Student: The target is a nuclear transport factor 2 family protein from Cytophagales: MENKSKRDEIIEVVNKLFIYTDTRQWSRLQDEVFTPIVQFDRGQEGTVDLSGADIARLWNEGFRDLGAIHHQAGNYLVSFGHESIEADVFCYAVAYHFTKSDPVEKLREFVGQYNLHVVLTDQGWRIDSFKYTLTYRSPDATTL

The starting antibody Fv, with heavy (HC) and light (LC) chains each numbered sequentially: VH: EVQLQESGPSLVKPSQTLSLTCSVTGDSLTRNLWSWIRKFPGNKLEYMGYIDDDGDTYYHPSLKSRISITRDTSKNQHYLQLSSVTTEDTATYYCANFGLTYWGEGTLVTVSA VL: DIVLTQSPATLSVTPGDSVSLSCRASQSVRFYLHWYQQKSHESPRLLIKYAAVLESGIPSRFSGSGSGTDFTLSINSVETEDFGMYFCQQDYRGEVTFGGGTKLEIK

Backbone model:
Amino acid sequence: MENKSKRDEIIEVVNKLFIYTDTRQWSRLQDEVFTPIVQFDRGQEGTVDLSGADIARLWNEGFRDLGAIHHQAGNYLVSFGHESIEADVFCYAVAYHFTKSDPVEKLREFVGQYNLHVVLTDQGWRIDSFKYTLTYRSPDATTL
Amino acid sequence: EVQLQESGPSLVKPSQTLSLTCSVTGDSLTRNLWSWIRKFPGNKLEYMGYIDDDGDTYYHPSLKSRISITRDTSKNQHYLQLSSVTTEDTATYYCANFGLTYWGEGTLVTVSA
Amino acid sequence: DIVLTQSPATLSVTPGDSVSLSCRASQSVRFYLHWYQQKSHESPRLLIKYAAVLESGIPSRFSGSGSGTDFTLSINSVETEDFGMYFCQQDYRGEVTFGGGTKLEIK
């Protein structure tokens, strides 16, 4: 019973990651979703630690030329760790990026998965590390 | 603003049970995770354990057979019990929140015959 | 069982000096390293969380750095109110341990 309640809370935090990103609520990402420092696992490029303010700045700049952004996530697996105060989260996500400057409906679709780690704090669950792995992007470059 | 205050006896005899109360004041607590910490003579700090908002506990392994942390949410209090004490349990005892950002004033408990 | 080793054990300085206090972990704690000040007859006071994040209300002369196993607390231009004990604390993966402390005292 207790793990079920914790699982729901954790999934809610991951959902907030996507919703606040889509709606560009950068301060809420910092306050409700992330620990003060978050590790980004960039695969072969290695890991980097970023503050919530750094994340907000970088994502605001990176999404500046986009119109709408939409994430759909699902297929959650939550694996609890030490004393059920930390957990690993896996989910699939599809992201849609709509271009701002092109009246022809230019839509980019990103299909991939997230591996996240969450920790319990006095203010609830927070994401302290984050890895996105791209499986598929559409439209592809012409040579894909 | 969260405030914590420890209370209980300052002298305990060997083999008895040390019992302390932490009273928590300040609103905003929809969930309470509370910790106990002690500081030995010589400035060594030891984390003793916590109790979460579901009543589940974590205890330091060296204390696990002797420690009990409980709570009474209606009184906004949590409690430390440490059984079978020896003179080595003489310390200043603190309660704190889980994140260790708010600490009580501490209470010295001396274990002696 | 993660051991935190603080050095030096005692640091004697004159107000106005800048100082650095070291904390070394026996294994990586990533950024789960926090710094506390404790003055005589007071409870510990959080200064720095997550290695480098200044706690609200703490003067900007305090700063923290490091990750993994090696961490530093820096005090720029020590003030008379800064003398006391300084502890590091880690809570990586739910295990909580404290360093042995550094006493900052007036020269």
């Amino acid at each position: 019973m207790e793990n079920k309640s914790k699982r729901d809370e954790i999934i809610e935090v991951v959902n907030k990651l996507f919703i606040y990103t889509d709606t560009r609520q950068w301060s809420r990402l910092q306050d409700e979703v992330f620990t003060p420092i978050v590790q980004f696992d960039r695969g072969q490029e290695g890991t980097v630690d970023l503050s919530g303010a750094d994340i907000a700045r970088l994502w605001n700049e990176g999404f500046r030329d986009l119109g709408a952004i939409h994430h759909q996530a699902g297929n959650y697996l939550v694996s609890f760790g030490h004393e059920s105060i930390e957990a690993d989260v896996f989910c699939y996500a599809v992201a849609y990026h709509f271009t701002k400057s092109d009246p022809v409906e230019k839509l980019r679709e990103f299909v991939g998965q997230y591996n996240l780690h969450v920790v319990l704090t006095d203010q609830g669950w927070r994401i302290d590390s984050f890895k996105y792995t791209l499986t598929y992007r559409s439209p592809d470059a012409t040579t894909l | 603003e969260v405030q914590l205050q420890e209370s209980g006896p300052s002298l305990v005899k060997p083999s008895q049970t040390l019992s302390l109360t932490c009273s928590v004041t300040g609103d905003s607590l929809t969930r309470n995770l509370w910790s106990w910490i002690r500081k030995f003579p010589g400035n060594k700090l030891e984390y003793m354990g916590y109790i979460d908002d579901d009543g589940d506990t974590y205890y330091h392994p060296s204390l696990k057979s002797r420690i009990s942390i409980t709570r009474d949410t209606s009184k906004n209090q949590h409690y430390l019990q440490l059984s079978s004490v020896t003179t080595e349990d003489t310390a200043t005892y603190y309660c704190a929140n889980f994140g260790l950002t708010y600490w009580g004033e501490g209470t010295l408990v001396t274990v002696s015959a | 069982d993660i051991v935190l080793t603080q050095s030096p054990a005692t640091l004697s300085v004159t107000p106005g000096d800048s100082v650095s206090l070291s904390c070394r972990a026996s294994q990586s704690v990533r950024f789960y390293l926090h710094w506390y000040q404790q003055k005589s007859h007071e409870s510990p006071r959080l200064l720095i969380k997550y290695a480098a994040v200044l706690e609200s209300g703490i003067p900007s002369r305090f700063s923290g750095s490091g990750s993994g196993t090696d961490f530093t607390l820096s005090i720029n231009s020590v003030e008379t109110e800064d003398f006391g004990m300084y502890f590091c604390q880690q809570d990586y993966r739910g295990e909580v341990t404290f360093g042995g402390g550094t006493k900052l005292e007036i020269k």

Tutor: All structures and binding effects here are predicted rather than measured, and could be mistaken.

Student: Tell me whether HC L33->F/HC Y58->A affects binding.

Tutor: It seems to: predicted binding weakens. In the starting design, HC L33 in CDR-H1 rests against target L120, and HC Y58 in CDR-H2 against target E83. The mutant cannot be placed reliably, but phenylalanine may crowd one contact while alanine falls short of the other.

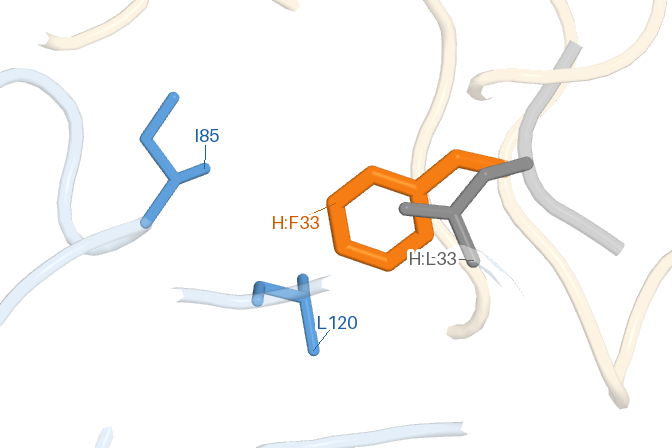
HC L33->F near target I85 and L120, with the old side chain gray, the new one orange and target residues blue. Here and below, any dashes link polar atoms that lie close in one sampled model; some don't hold up in repeat predictions, and the text doesn't count them.

Student: Would HC Y50->R/HC F98->E/LC R30->N strengthen the grip?

Tutor: No, the predicted grip is far weaker, with no dependable pose. HC Y50 and F98 cover the target's hydrophobic I85, which charges probably suit poorly. Asparagine also cannot keep LC R30's salt bridge to target D128.

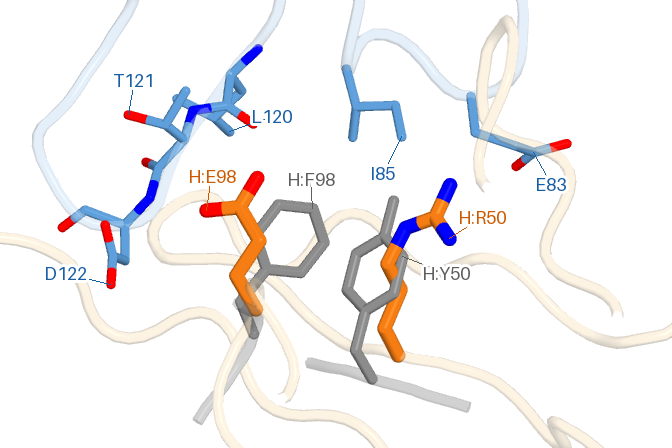
HC F98->E/HC Y50->R near target E83, I85 and D122.

Student: Does HC Y50->H/HC Y58->E weaken or strengthen the association?

Tutor: It is predicted to weaken it, and the pose is uncertain. Histidine offers target I85 less hydrophobic surface, and glutamate may repel target E83 where tyrosine lay against it.

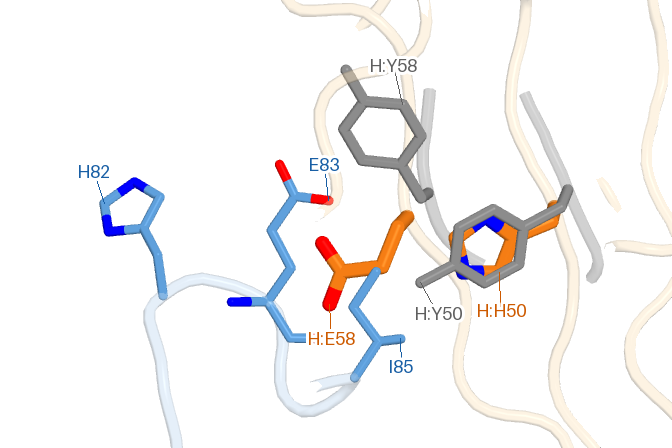
HC Y58->E/HC Y50->H near target H82, E83 and I85.

Student: Tell me whether LC R30->V/LC G94->L affects binding.

Tutor: It seems to: predicted binding falls sharply, and no pose is trustworthy. Valine cannot reproduce the CDR-L1 arginine's salt bridge and backbone hydrogen bond to target D128. Leucine adds bulk where glycine grazed target H82 and I85.

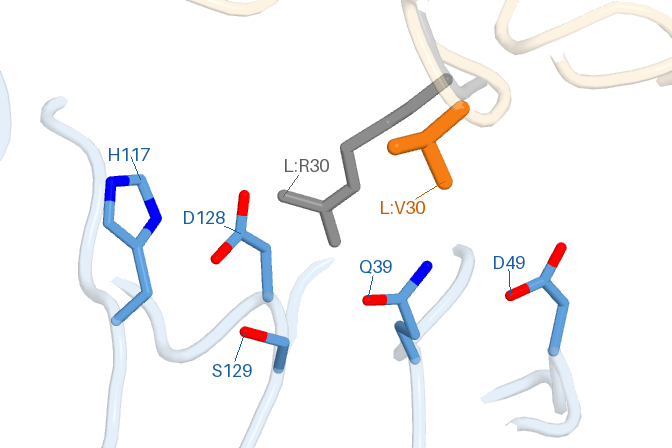
LC R30->V near target Q39, D49 and D128.

Student: Would HC D52->E/HC G99->L/LC Y50->L/LC R93->N strengthen the grip?

Tutor: No, it is predicted to loosen greatly. The original residues pair with target K6, hydrogen-bond through the backbone to D122, lean on P36 and pair with E86, respectively. Without a reliable pose, the blame cannot be divided.

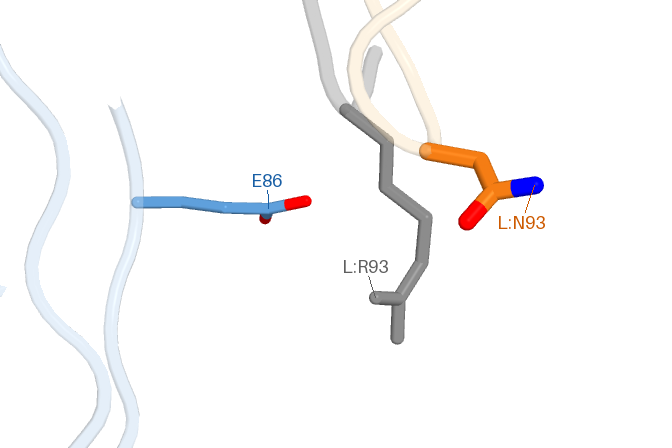
LC R93->N near target E86, laid onto the earlier design's pose.

Student: Does HC Y58->W/LC Y32->D/LC G94->Y weaken or strengthen the association?

Tutor: It weakens it greatly in the prediction, leaving the placement unclear. LC Y32 hydrogen-bonds to target D128, so aspartate there probably brings repulsion. The larger rings might also crowd the target's loop around E83.

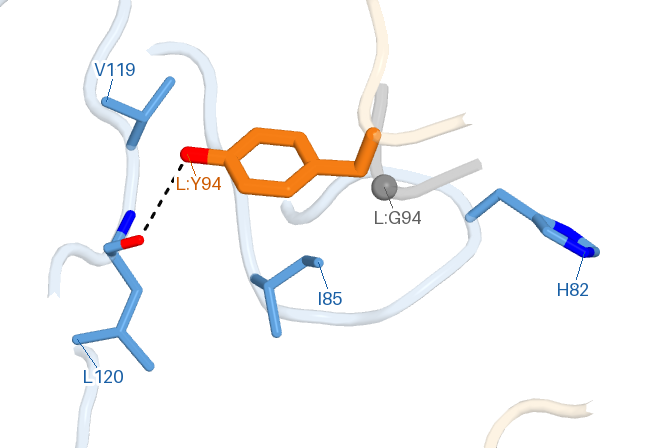
LC G94->Y near target H82, I85 and L120.

Student: Tell me whether HC R31->Y/HC F98->Y affects binding.

Tutor: It seems to: predicted binding improves, making this the current lead. HC R31 touched target D122. Tyrosine keeps a hydrogen bond to that backbone, spreads across the target's D122–G124 loop and hydrogen-bonds to its helix residue E9. HC Y98 loses contact with target I85 but retains the backbone bond to D122, while HC T30 gains target Q123. The broader loop coverage may explain the gain.

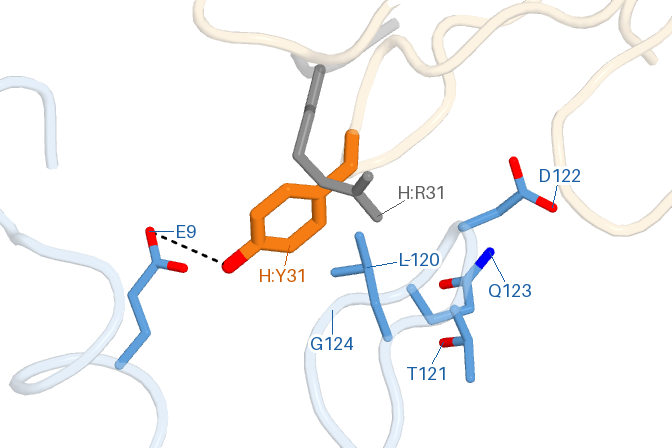
HC R31->Y near target E9, D122, Q123 and G124.

Student: Would HC L33->I/LC E95->R strengthen the grip?

Tutor: Yes, the predicted grip strengthens, and both mutations carry forward. Isoleucine preserves the hydrophobic contact with target L120. In CDR-L3, glutamate had no lasting partner, whereas arginine forms a salt bridge with target E83. That plausibly outweighs the lost hydrogen bond from HC T30 to target Q123.

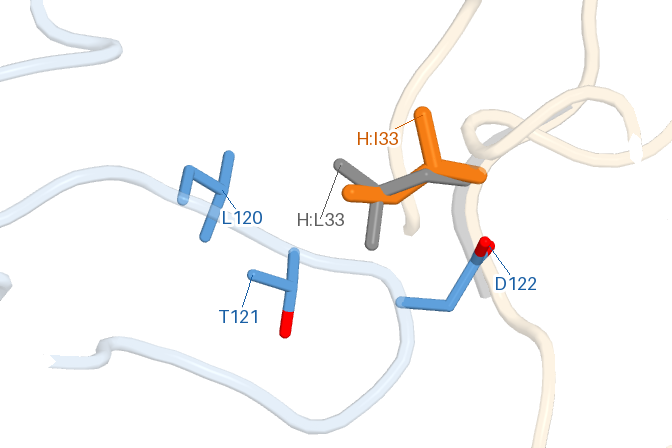
HC L33->I near target L120, T121 and D122.

Student: Does HC L29->V/LC R93->G weaken or strengthen the association?

Tutor: It is predicted to weaken it greatly. Glycine gives up the salt bridge to target E86 and only skims that area. Neither residue at HC 29 holds the target, though valine could alter CDR-H1's shape. Either mutation might be responsible.

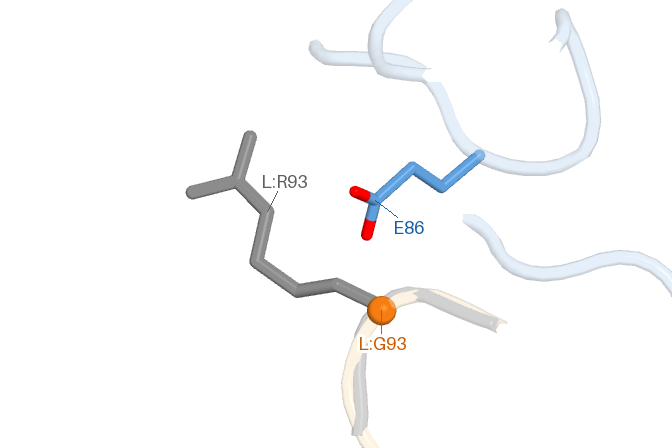
LC R93->G near target E86.

Student: Tell me whether HC T30->P/LC V53->L/LC G94->L/LC R95->V affects binding.

Tutor: It seems to: predicted binding weakens. HC P30 settles against target Q123 and LC L94 against E83 and I85. However, LC L53 keeps target I37 while losing P36, and LC V95 drops the E83 salt bridge. Those losses may outweigh the additions.

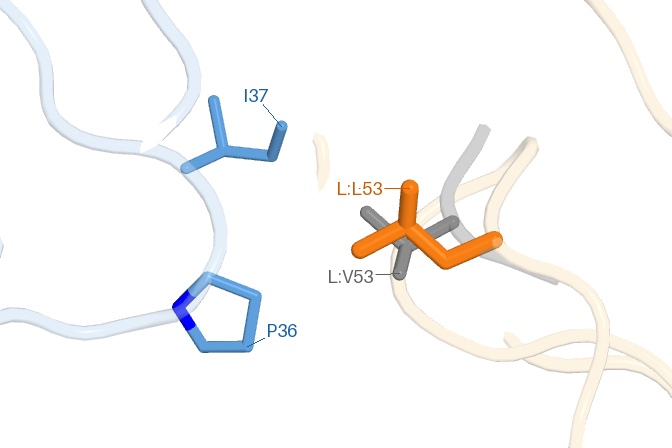
LC V53->L near target P36 and I37.

Student: Would LC Y32->V/LC R95->K strengthen the grip?

Tutor: No, the predicted grip is much weaker. Valine loses tyrosine's hydrogen bond to target D128. Lysine, though still positive, does not hold target E83, perhaps lacking arginine's reach and broad hydrogen-bonding tip.

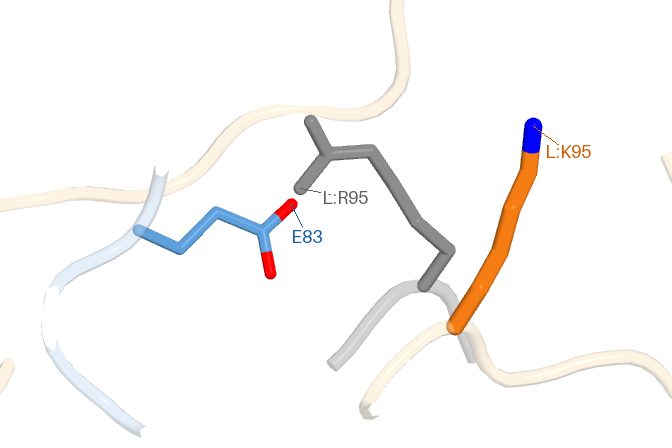
LC R95->K near target E83.

Student: Does HC D52->T/LC A52->K/LC Y92->L/LC R93->G weaken or strengthen the association?

Tutor: It strengthens it in the prediction, and becomes the current lead. In CDR-L2, LC K52 reaches target I37 as alanine did not, presumably using its long hydrocarbon stem. LC F31 gains target Q39 and D128. HC 52 and LC 92 have no stable contact before or after. The salt bridge to target E86 disappears again, so it is dispensable in this combination.

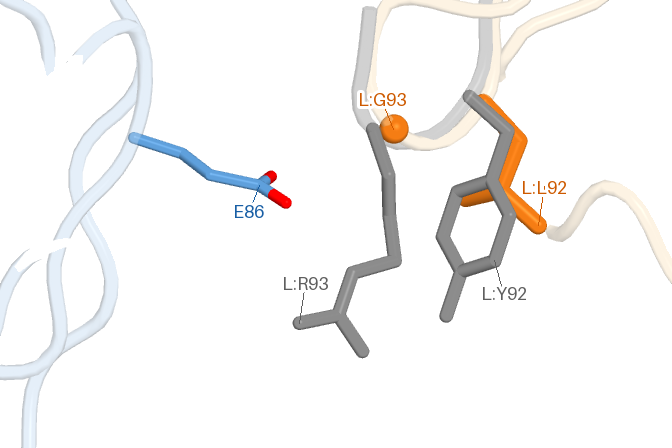
LC R93->G/LC Y92->L near target E86.

Student: Tell me whether HC T30->K/HC N32->G/LC D91->S affects binding.

Tutor: It seems to: predicted binding improves, and the current lead takes all three. Lysine keeps threonine's contacts with target Q123 and the D122 backbone, and the other positions stay off the target. Elsewhere, HC Y50 and D56 now engage target E83. The benefit may be indirect, since the mutated residues' contacts don't explain it.

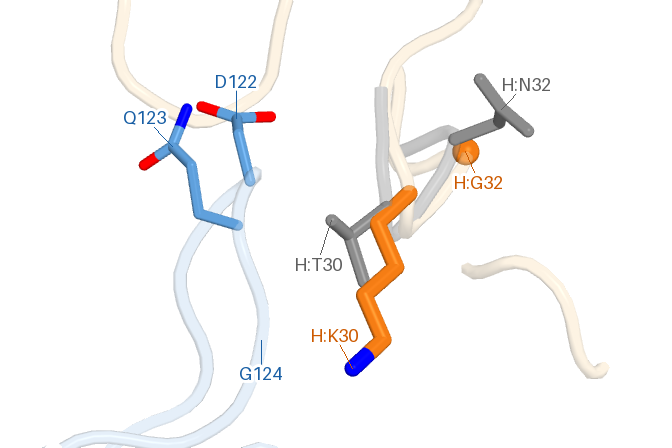
HC T30->K/HC N32->G near target D122, Q123 and G124.

Student: Would HC G99->H/LC G93->L strengthen the grip?

Tutor: No, the predicted grip weakens sharply. These CDR3 glycines make backbone hydrogen bonds, HC G99 to target D122 and LC G93 to H82. Both bonds vanish, with histidine meeting target T121 and leucine just brushing I85 and E86. Side chains here may prevent the backbone's close approach.

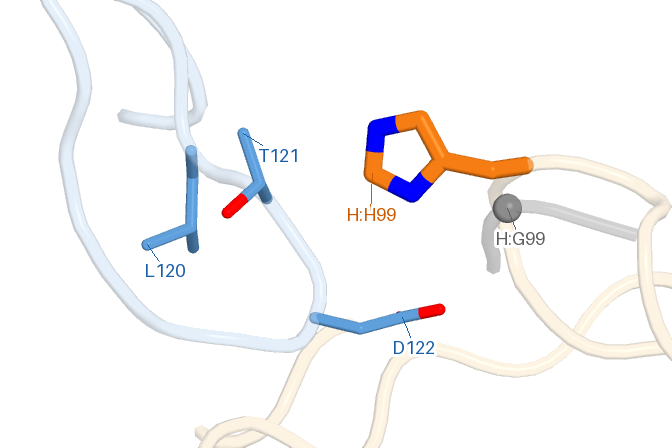
HC G99->H near target L120, T121 and D122.

Student: Does LC F31->V/LC V53->T weaken or strengthen the association?

Tutor: It is predicted to weaken it greatly. LC F31 spans the target's strand residues I37, V38, Q39 and D49, while valine reaches only I37 and D49. The more polar LC T53 loses target P36 and scarcely meets I37. This patch appears to need broad hydrophobic cover.

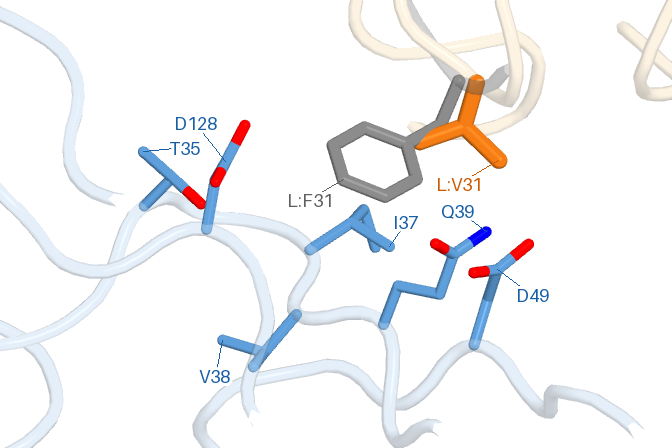
LC F31->V near target I37, V38, Q39 and D49.

Student: Tell me whether HC N97->D/LC K52->L affects binding.

Tutor: It seems to: predicted binding weakens. HC N97 hydrogen-bonds to target D122, whereas aspartate sets a like charge beside it, probably at a cost. The shorter LC L52 also nearly loses target I37.

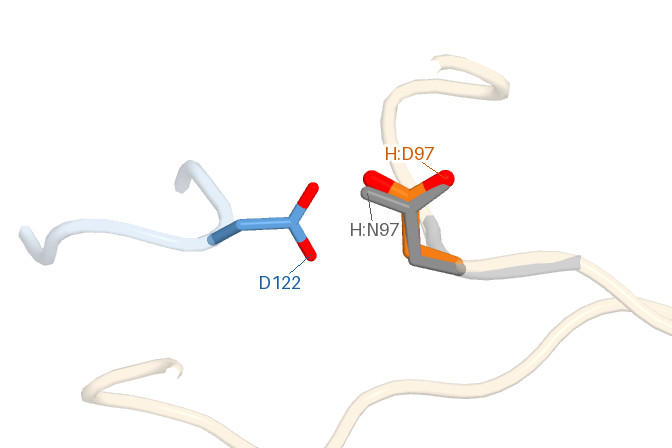
HC N97->D near target D122.

Student: Which design is best overall?

Tutor: The current lead, predicted to bind far better than the start, with a confidently modelled interface. It carries HC T30->K/R31->Y/N32->G/L33->I/D52->T/F98->Y and LC A52->K/D91->S/Y92->L/R93->G/E95->R.

Its sequence is: VH: EVQLQESGPSLVKPSQTLSLTCSVTGDSLKYGIWSWIRKFPGNKLEYMGYITDDGDTYYHPSLKSRISITRDTSKNQHYLQLSSVTTEDTATYYCANYGLTYWGEGTLVTVSA VL: DIVLTQSPATLSVTPGDSVSLSCRASQSVRFYLHWYQQKSHESPRLLIKYAKVLESGIPSRFSGSGSGTDFTLSINSVETEDFGMYFCQQSLGGRVTFGGGTKLEIK

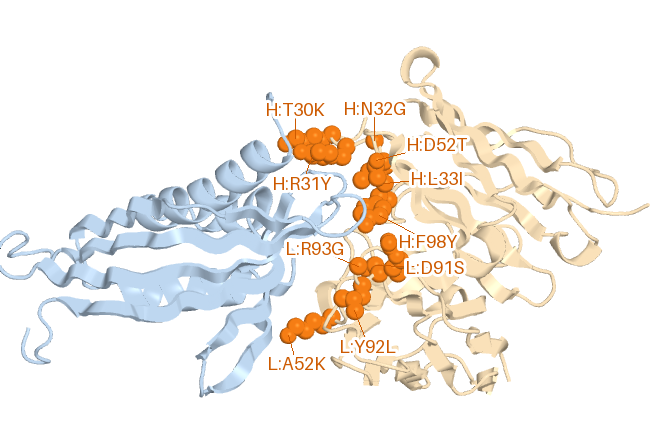
The final complex, with the target pale blue, the binder pale orange and side chains that differ from the start as orange spheres.

Student: What does this target want from a binder?

Tutor: Mutations always came in groups, so individual preferences are inferences. Around the target's D122 loop, the predictions favor backbone hydrogen bonds from HC 30, 31, 98 and 99, with glycine at 99 and a neutral hydrogen-bond donor at 97. They also favor tyrosine at HC 31 reaching target E9, and an aliphatic side chain at HC 33 against L120.

The target's acids suit arginine and tyrosine: LC R30 and Y32 at D128, and LC R95 and HC Y50 at E83. Its P36–I37 patch suits the rings of LC F31 and Y50, the hydrophobic V53 and the long K52.

The predictions argue against acids beside target D122, D128 or E83, charges over I85, bulk at HC 99 or LC 94, and smaller side chains at LC 31 and 32.